An aspartate flanked by two more aspartates forms the centre of an acidic loop on our target, a bacterial DUF1830 domain-containing protein. The starting binder, an antibody Fv, covered this loop and the neighbouring strands. All structures and binding effects described here were computed, not observed in experiments.

Target sequence: MSLGCCSYRNDDDRMVILRCFGSDGFYLERVIFPFEVLNFVAPPEAEVEIWSHSIGSPELVATHPIRELVAPEPAELVNSN

Starting Fv: VH: QVQLQESGPGLVKPSETLSLTCTVSGFSVSDASLHWVRQAPGKGLEWLGVIRYGEPATYNTPFTSRLTISVDTSKNQFSLKLSSVTAADTAVYYCARRSEFVILHWGQGTLVTVSS VL: EIVLTQSPDFQSVTPKEKVTITCRASQSISNELHWYQQKPDQSPKLLIKHVSTLVSGIPSRFSGSGSGTDFTLTINSLEAEDAATYYCQQRHNSTYTFGQGTKLEIK

Backbone model:
């Protein structure tokens, strides 16, 4: 499993939940606070879902193939356990 | 109550700099995604750019050489400067705020006319 | 750059009829496709977010659908106050694009 450096910025004033899933059971789930950046590693064929944080029903607010999130500079790296 | 209000000169001479200020209430400019959008008379909406305090602005490609968006946290305002204007820059200019994953709150708009 | 192309540019419509407005993206996009209404001399107003989610306070006669590159705003049983210009809008890589607009008038 080859992992690459990725980054996602929450450009909104609401918390979001990032879910990243790919081949071989790769899975990452993280909360991103308003306007914060999450740096993480993921396989190149993974997909990312961005979900609203809601009391009632979370809403899917974006999806990204991992190739759209490749980071040019490393920062704090997050790896799923 | 979230409110945004544009202000600035309604008339600008060609080749000069168009300068507008957006005064906000109900939120802090330091904690927001802040947008400018314009609309030429009888035409559609045109996104100009966005800024978040402490970070470089992102501009729509045609405006990258002429447009500056900046934030003044002490006055809770953000601003637009568009240099070297022509008649094609005559438009209603809106300031706006992204919230709940969309551009949600809009000012009332201000008409700026570029004329000699 | 993602271009949004709406159809039609203009439509004259009889009250109580169904109206369909389309928005086509130049490439496949996420669900970050939103619809705005703008009445004369007013600021844009959000109607539908994320393709199909109706914003609170918007009449249920408005609905949205679509996926991939093709999206639709539908007004079931048009009312006189729906005379306005409608815009689709998307966000990609922190840049934003509006469609050119569709103006609806009442016959």
């Amino acid at each position: 499993m080859s992992l690459g450096c990725c980054s996602y910025r929450n450009d909104d004033d609401r918390m979001v939940i990032l879910r990243c899933f790919g081949s071989d059971g790769f899975y990452l789930e993280r909360v991103i606070f308003p306007f914060e950046v999450l740096n993480f590693v993921a396989p190149p064929e993974a997909e990312v879902e961005i979900w609203s944080h809601s009391i009632g029903s979370p809403e899917l607010v974006a999806t990204h193939p991992i190739r759209e999130l490749v980071a040019p500079e490393p920062a704090e790296l997050v790896n799923s356990n | 109550q979230v409110q945004l209000q544009e202000s600035g000169p309604g008339l600008v001479k060609p080749s000069e700099t168009l300068s507008l200020t957006c005064t906000v209430s109900g939120f802090s400019v330091s904690d927001a995604s802040l947008h400018w959008v314009r609309q030429a008379p009888g035409k559609g909406l045109e996104w100009l750019g966005v800024i978040r305090y402490g970070e470089p602005a992102t501009y729509n490609t045609p405006f990258t050489s002429r447009l500056t968006i900046s934030v003044d946290t002490s006055k809770n305002q953000f601003s637009l400067k568009l240099s070297s204007v022509t008649a094609a820059d005559t438009a209603v200019y809106y300031c706006a705020r992204r919230s709940e994953f969309v551009i949600l709150h809009w000012g009332q708009g201000t008409l700026v006319t570029v004329s000699s | 750059e993602i271009v949004l192309t709406q159809s039609p540019d203009f439509q004259s419509v009889t009250p109580k009829e169904k109206v369909t407005i389309t928005c086509r993206a130049s490439q496949s996009i996420s669900n970050e496709l939103h619809w705005y209404q703008q009445k004369p001399d007013q600021s844009p107003k959000l109607l539908i977010k994320h393709v199909s989610t109706l914003v609170s306070g918007i009449p249920s006669r408005f609905s949205g659908s679509g996926s991939g590159t093709d999206f639709t705003l539908t007004i079931n049983s048009l009312e006189a106050e729906d005379a306005a210009t409608y815009y689709c809008q998307q966000r990609h890589n922190s840049t934003y694009t509006f469609g050119q607009g569709t103006k609806l008038e009442i016959k």

H: and L: mark the binder's heavy and light chains, while target residues, such as that central D12, carry no prefix. Numbering is sequential along each chain.

## Candidate 1: an amide in CDR-L1

L:E32Q neutralized a glutamate that rested against A62. Predicted affinity fell. The glutamine still touched A62, but L:S94 lost its hydrogen bond to D11, so the cost may have been indirect.

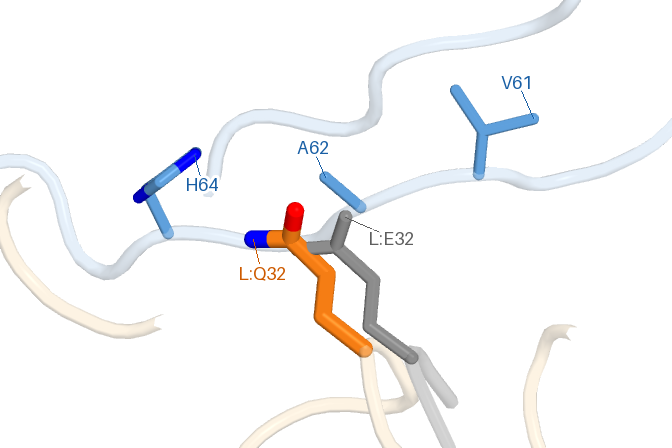
L:E32Q beside V61, A62 and H64, with the old side chain gray, the new one orange and target residues blue. The close-ups each come from a single predicted structure, whose polar contacts are dashed; the discussion ignores those that don't recur across predictions.

## Candidate 2: three loops at once

H:E100R reversed a CDR-H3 charge that paired with R14. Alongside it, L:N31I replaced an asparagine hydrogen-bonded to the L60 and A62 backbone, and L:S94I a CDR-L3 serine bonded to D11. Predicted affinity rose, and this design became the incumbent, the base for further changes.

L:I31 packed against L60 and V61, H:R100 kept its backbone bonds to D12 and D13 while lying against the like-charged R14, and L:I94 made no lasting contact. Elsewhere, H:S33 reached F35 and L:H92 reached H64. Covering hydrophobic strand residues plausibly helped, though no single change can take the credit.

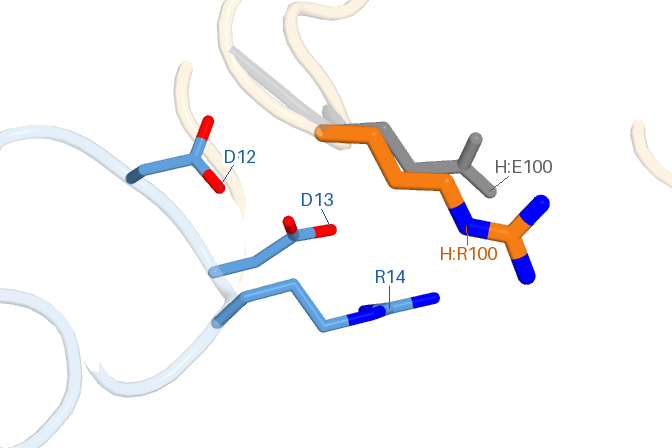
H:E100R with D12, D13 and R14.

## Candidate 3: an isomer swap

L:I31L moved the branch point of the side chain lying on L60 and V61. The result was a predicted loss. Leucine touched the same pair, but L:H92 parted from H64, suggesting that shape mattered here as well as hydrophobicity.

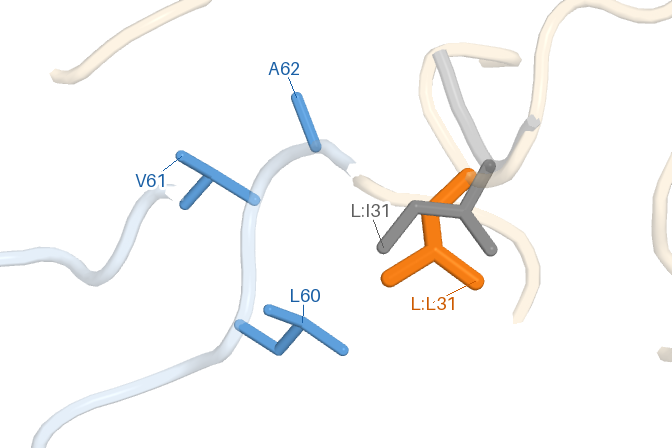
L:I31L against L60, V61 and A62.

## Candidate 4: both CDR3 loops

H:F101N replaced a ring nestled among D12, R14, V16, S52 and V61, L:R91H replaced a salt-bridge partner of D11, and L:I31L returned beside L60 and V61. Predicted affinity decreased sharply.

H:N101 reached only D12 and V61, L:L31 only L60, and L:H91 nothing consistently. Lost packing and a lost charge pair probably both contributed.

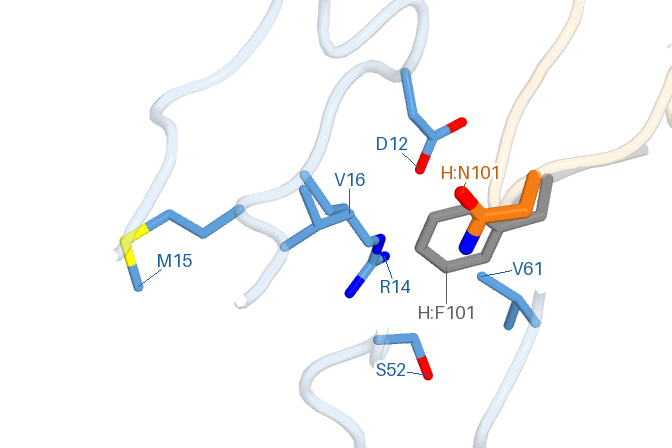
H:F101N among D12, R14, V16, S52 and V61.

## Candidate 5: an acid in CDR-H1

H:S33D put a charge where serine had touched F35. This was predicted to destabilize the complex severely. The aspartate sat near D11, probably repelling it, and light-chain contacts with T63 and H64 also disappeared.

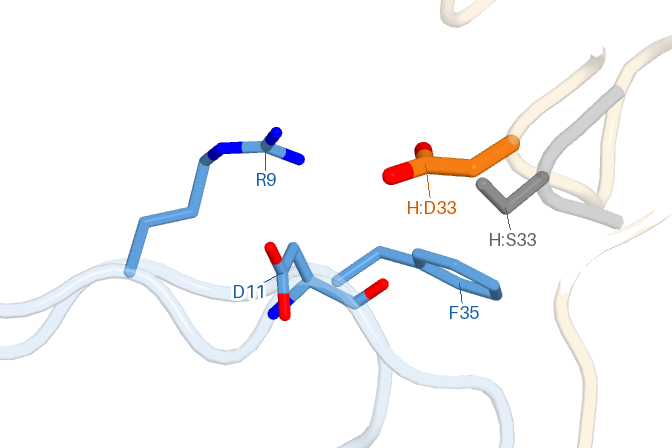
H:S33D near R9, D11 and F35.

## Candidate 6: two charge pairs

H:E55Q altered the CDR-H2 partner of R9, and H:R98H replaced an arginine that paired with D12 and bonded to the D11 backbone. Together they were predicted to be harmful. Both salt bridges became hydrogen bonds, which likely offered less attraction to these charged residues.

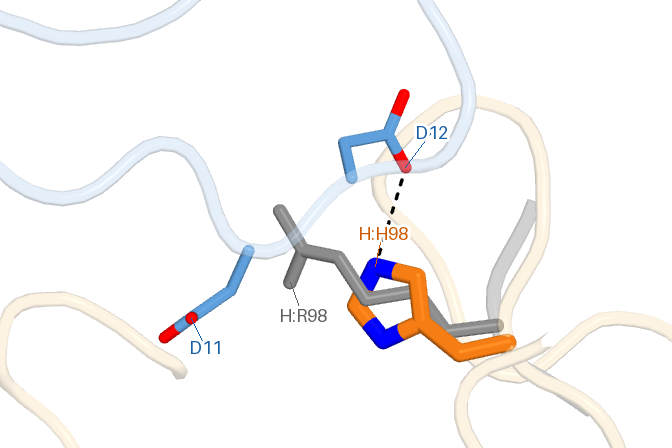
H:R98H beside D11 and D12.

## Candidate 7: one extra methyl

H:S33T enlarged the serine next to F35. Predicted affinity was about level, and the incumbent stayed. Threonine only grazed D11 and F35, and L:H92 lost its H64 contact. Tolerance of this neutral residue suggests that charge had been aspartate's problem.

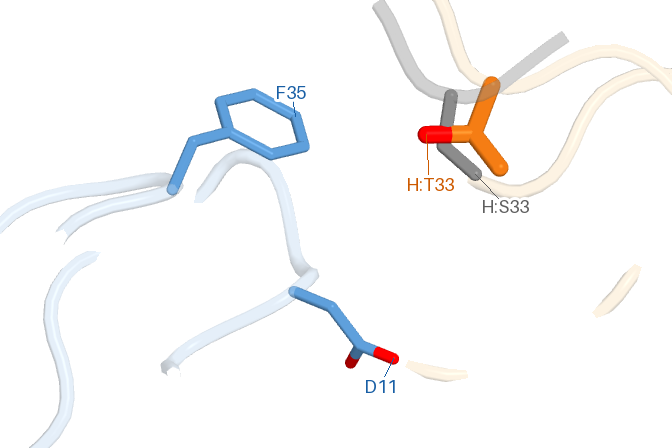
H:S33T with D11 and F35.

## Candidate 8: arginine on the strand

L:I31R exchanged the isoleucine covering L60 and V61 for a long, charged side chain. Predicted affinity decreased. Arginine kept L60 but gave up V61, and a new hydrogen bond from L:T53 to E59 apparently did not make up for the poorer hydrophobic fit.

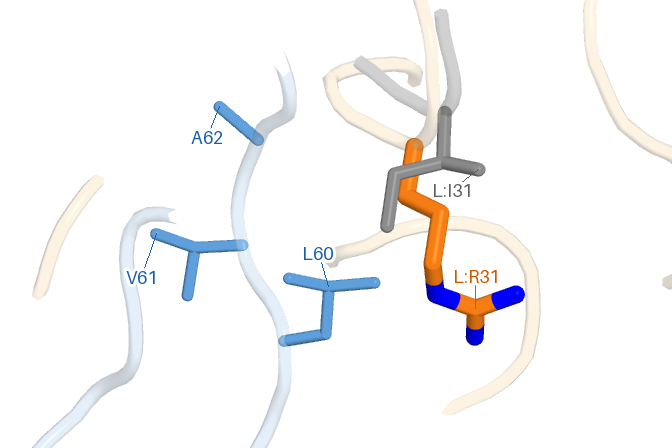
L:I31R alongside L60, V61 and A62.

## Candidate 9: a ring and a lysine

H:D31F replaced a CDR-H1 residue that brushed D13 and F35, while H:R98K replaced the arginine holding D11 and D12. The pair was predicted to be harmless but brought no clear gain and was not kept.

H:F31 packed against P34 and F35, and H:K98 formed a salt bridge with D11 while touching D12. Both changes may have been neutral, or their effects may have cancelled.

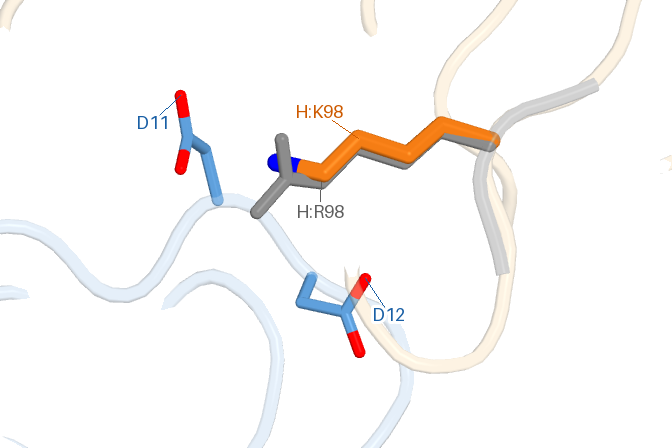
H:R98K next to D11 and D12.

## Candidate 10: two serines

H:S99T changed a serine hydrogen-bonded to D13, and L:S30R one bonded to both the backbone and side chain of T63. A predicted gain made this the new incumbent.

H:T99 preserved the D13 bond. L:R30 kept a bond to T63, added a salt bridge with E47 and leaned on P65. Meanwhile, L:I31 gained A62 and H:R100 lost its backbone bond to D13. The new charge pair is an appealing explanation, but neither change was tested alone.

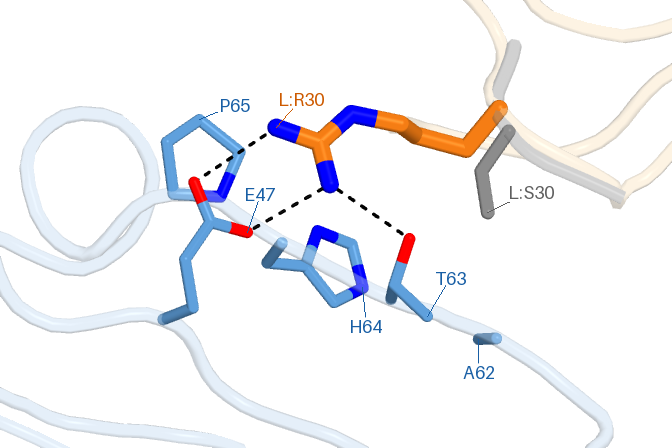
L:S30R with E47, T63 and P65.

## Candidate 11: hydroxyl groups

H:T58A trimmed a CDR-H2 residue with no stable target contact, and H:F101Y added a hydroxyl to the ring among D12, R14, V16, S52 and V61. Predicted affinity fell steeply.

The binder shifted, with tyrosine bonding to N10 and touching V16, I50 and V61. The H:R97 salt bridge to D13 vanished, as did two contacts with F35. The hydroxyl may not have fitted the original pocket, although H:T58A could share the blame.

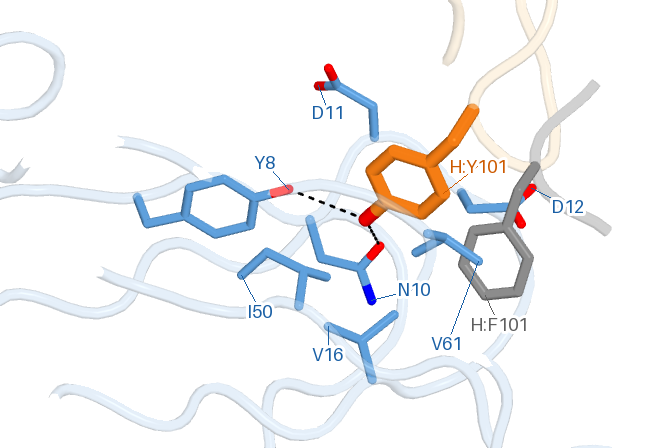
H:F101Y among N10, D12, V16, I50 and V61.

## Candidate 12: two leucines

L:I31L revisited the position now covering L60, V61 and A62, and L:H92L replaced a histidine that touched H64 and hydrogen-bonded to E68. The predicted loss was large, and no reliable binding arrangement emerged. L:I31L had already been unfavorable alone, and removing the polar partner of E68 may have compounded it.

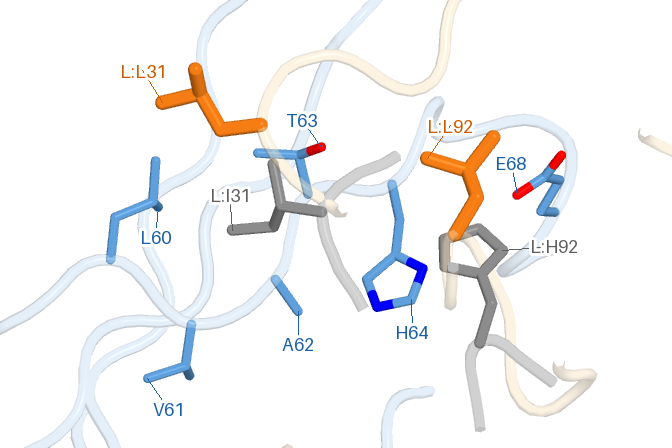
L:I31L and L:H92L with L60 through H64 and E68.

## Candidate 13: both CDR1 loops

H:D31T and H:A32D changed two residues that skimmed F35, the first also brushing D13. L:R30K replaced the arginine engaging E47, T63 and P65. The combination was predicted to be very harmful. The binder could not be placed with confidence, so contacts cannot explain why.

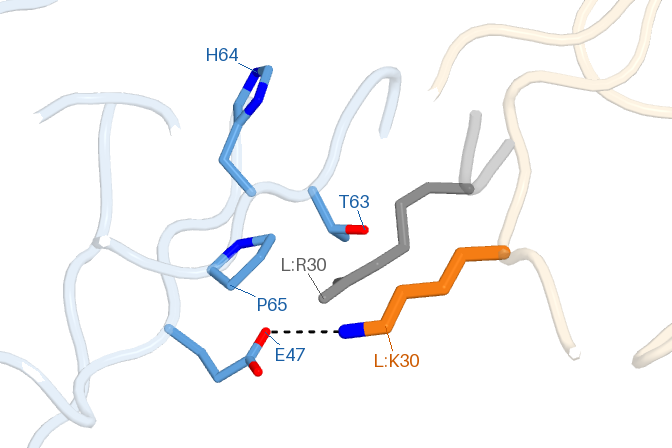
L:R30K near E47, T63, H64 and P65.

## Candidate 14: two tyrosines

H:R97Y replaced a CDR-H3 arginine that paired with D13 near R14, and L:E32Y replaced the glutamate against A62. Predicted affinity decreased greatly.

The binder adopted a different pose, with H:Y97 making no steady contact and L:Y32 touching E47 and T63 and bonding to E49. Losing the D13 anchor, adding bulk over the strand, or both may have displaced it.

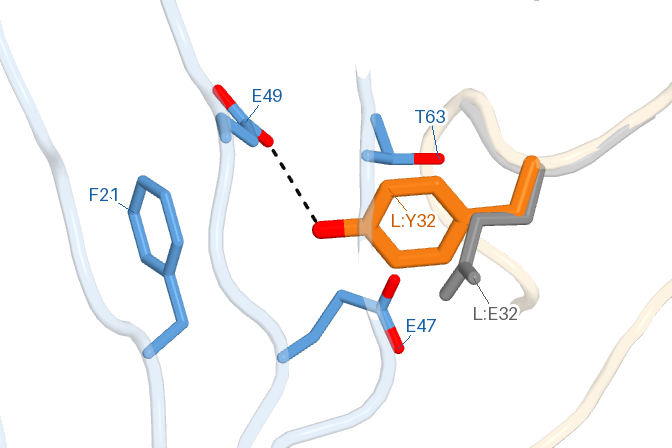
L:E32Y with F21, E47, E49 and T63, the old binder overlaid on the new pose.

## Candidate 15: threonine in CDR-H3

H:R97T changed only that arginine partner of D13. It was predicted to destabilize the complex strongly, leaving no trustworthy pose. Neither threonine nor tyrosine supplies a positive charge, which supports the idea that this salt bridge anchored the binder.

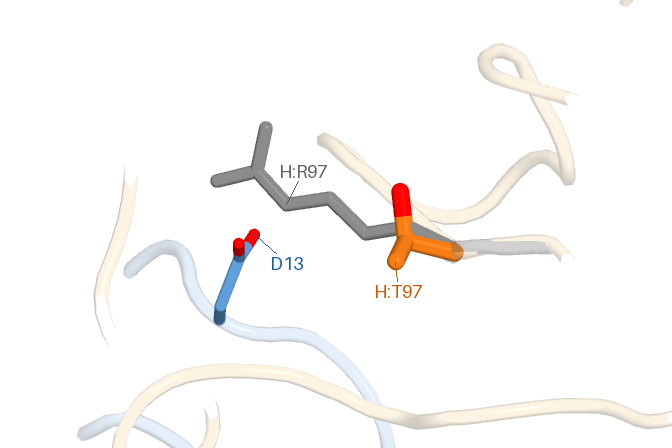
H:R97T beside D13, with the variant overlaid on the earlier design's pose.

## Candidate 16: valine in CDR-H2

H:R52V shortened an arginine that lay against F35 and, in the starting design, had sat near R9. Predicted affinity increased, and the change was kept.

Valine maintained the F35 contact, although L:R30 lost its packing against P65 and L:H92 its packing against E68. A small hydrophobic group probably suited the aromatic ring without bringing positive charge toward R9.

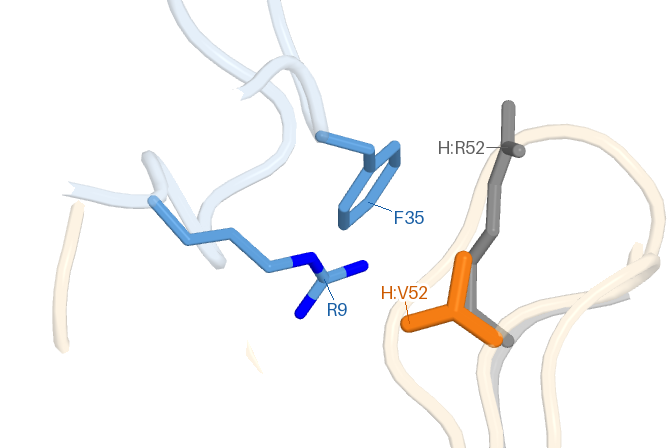
H:R52V with R9 and F35.

## What the target wants

Candidate 16 was the best design overall, with a large predicted gain over the start. It carried H:R52V, H:S99T, H:E100R, L:S30R, L:N31I and L:S94I.

Final Fv: VH: QVQLQESGPGLVKPSETLSLTCTVSGFSVSDASLHWVRQAPGKGLEWLGVIVYGEPATYNTPFTSRLTISVDTSKNQFSLKLSSVTAADTAVYYCARRTRFVILHWGQGTLVTVSS VL: EIVLTQSPDFQSVTPKEKVTITCRASQSIRIELHWYQQKPDQSPKLLIKHVSTLVSGIPSRFSGSGSGTDFTLTINSLEAEDAATYYCQQRHNITYTFGQGTKLEIK

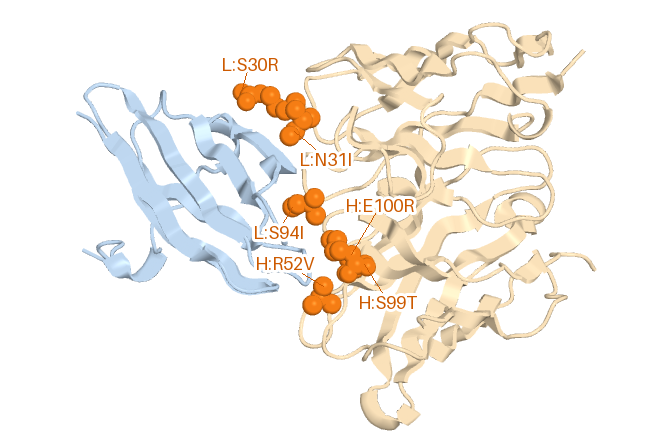
The final complex, with the target pale blue, the binder pale orange and side chains that differ from the start as orange spheres.

The predictions favor a positive partner for each aspartate of the acidic loop: L:R91 for D11, H:R98 for D12 and, with the most direct evidence, H:R97 for D13. Further out, the best design paired H:E55 with R9 and L:R30 with E47, and offered E68 a hydrogen bond from L:H92, although these positions were changed only in combinations.

On the nonpolar surfaces, the predictions favor phenylalanine at H:101 against V16 and V61, isoleucine at L:31 over L60 to A62, and valine at H:52 with a small neutral residue at H:33 beside F35. They argue against placing an acid near D11, giving up the loop's salt bridges, or putting leucine or arginine at L:31, and more tentatively against polar groups at H:101.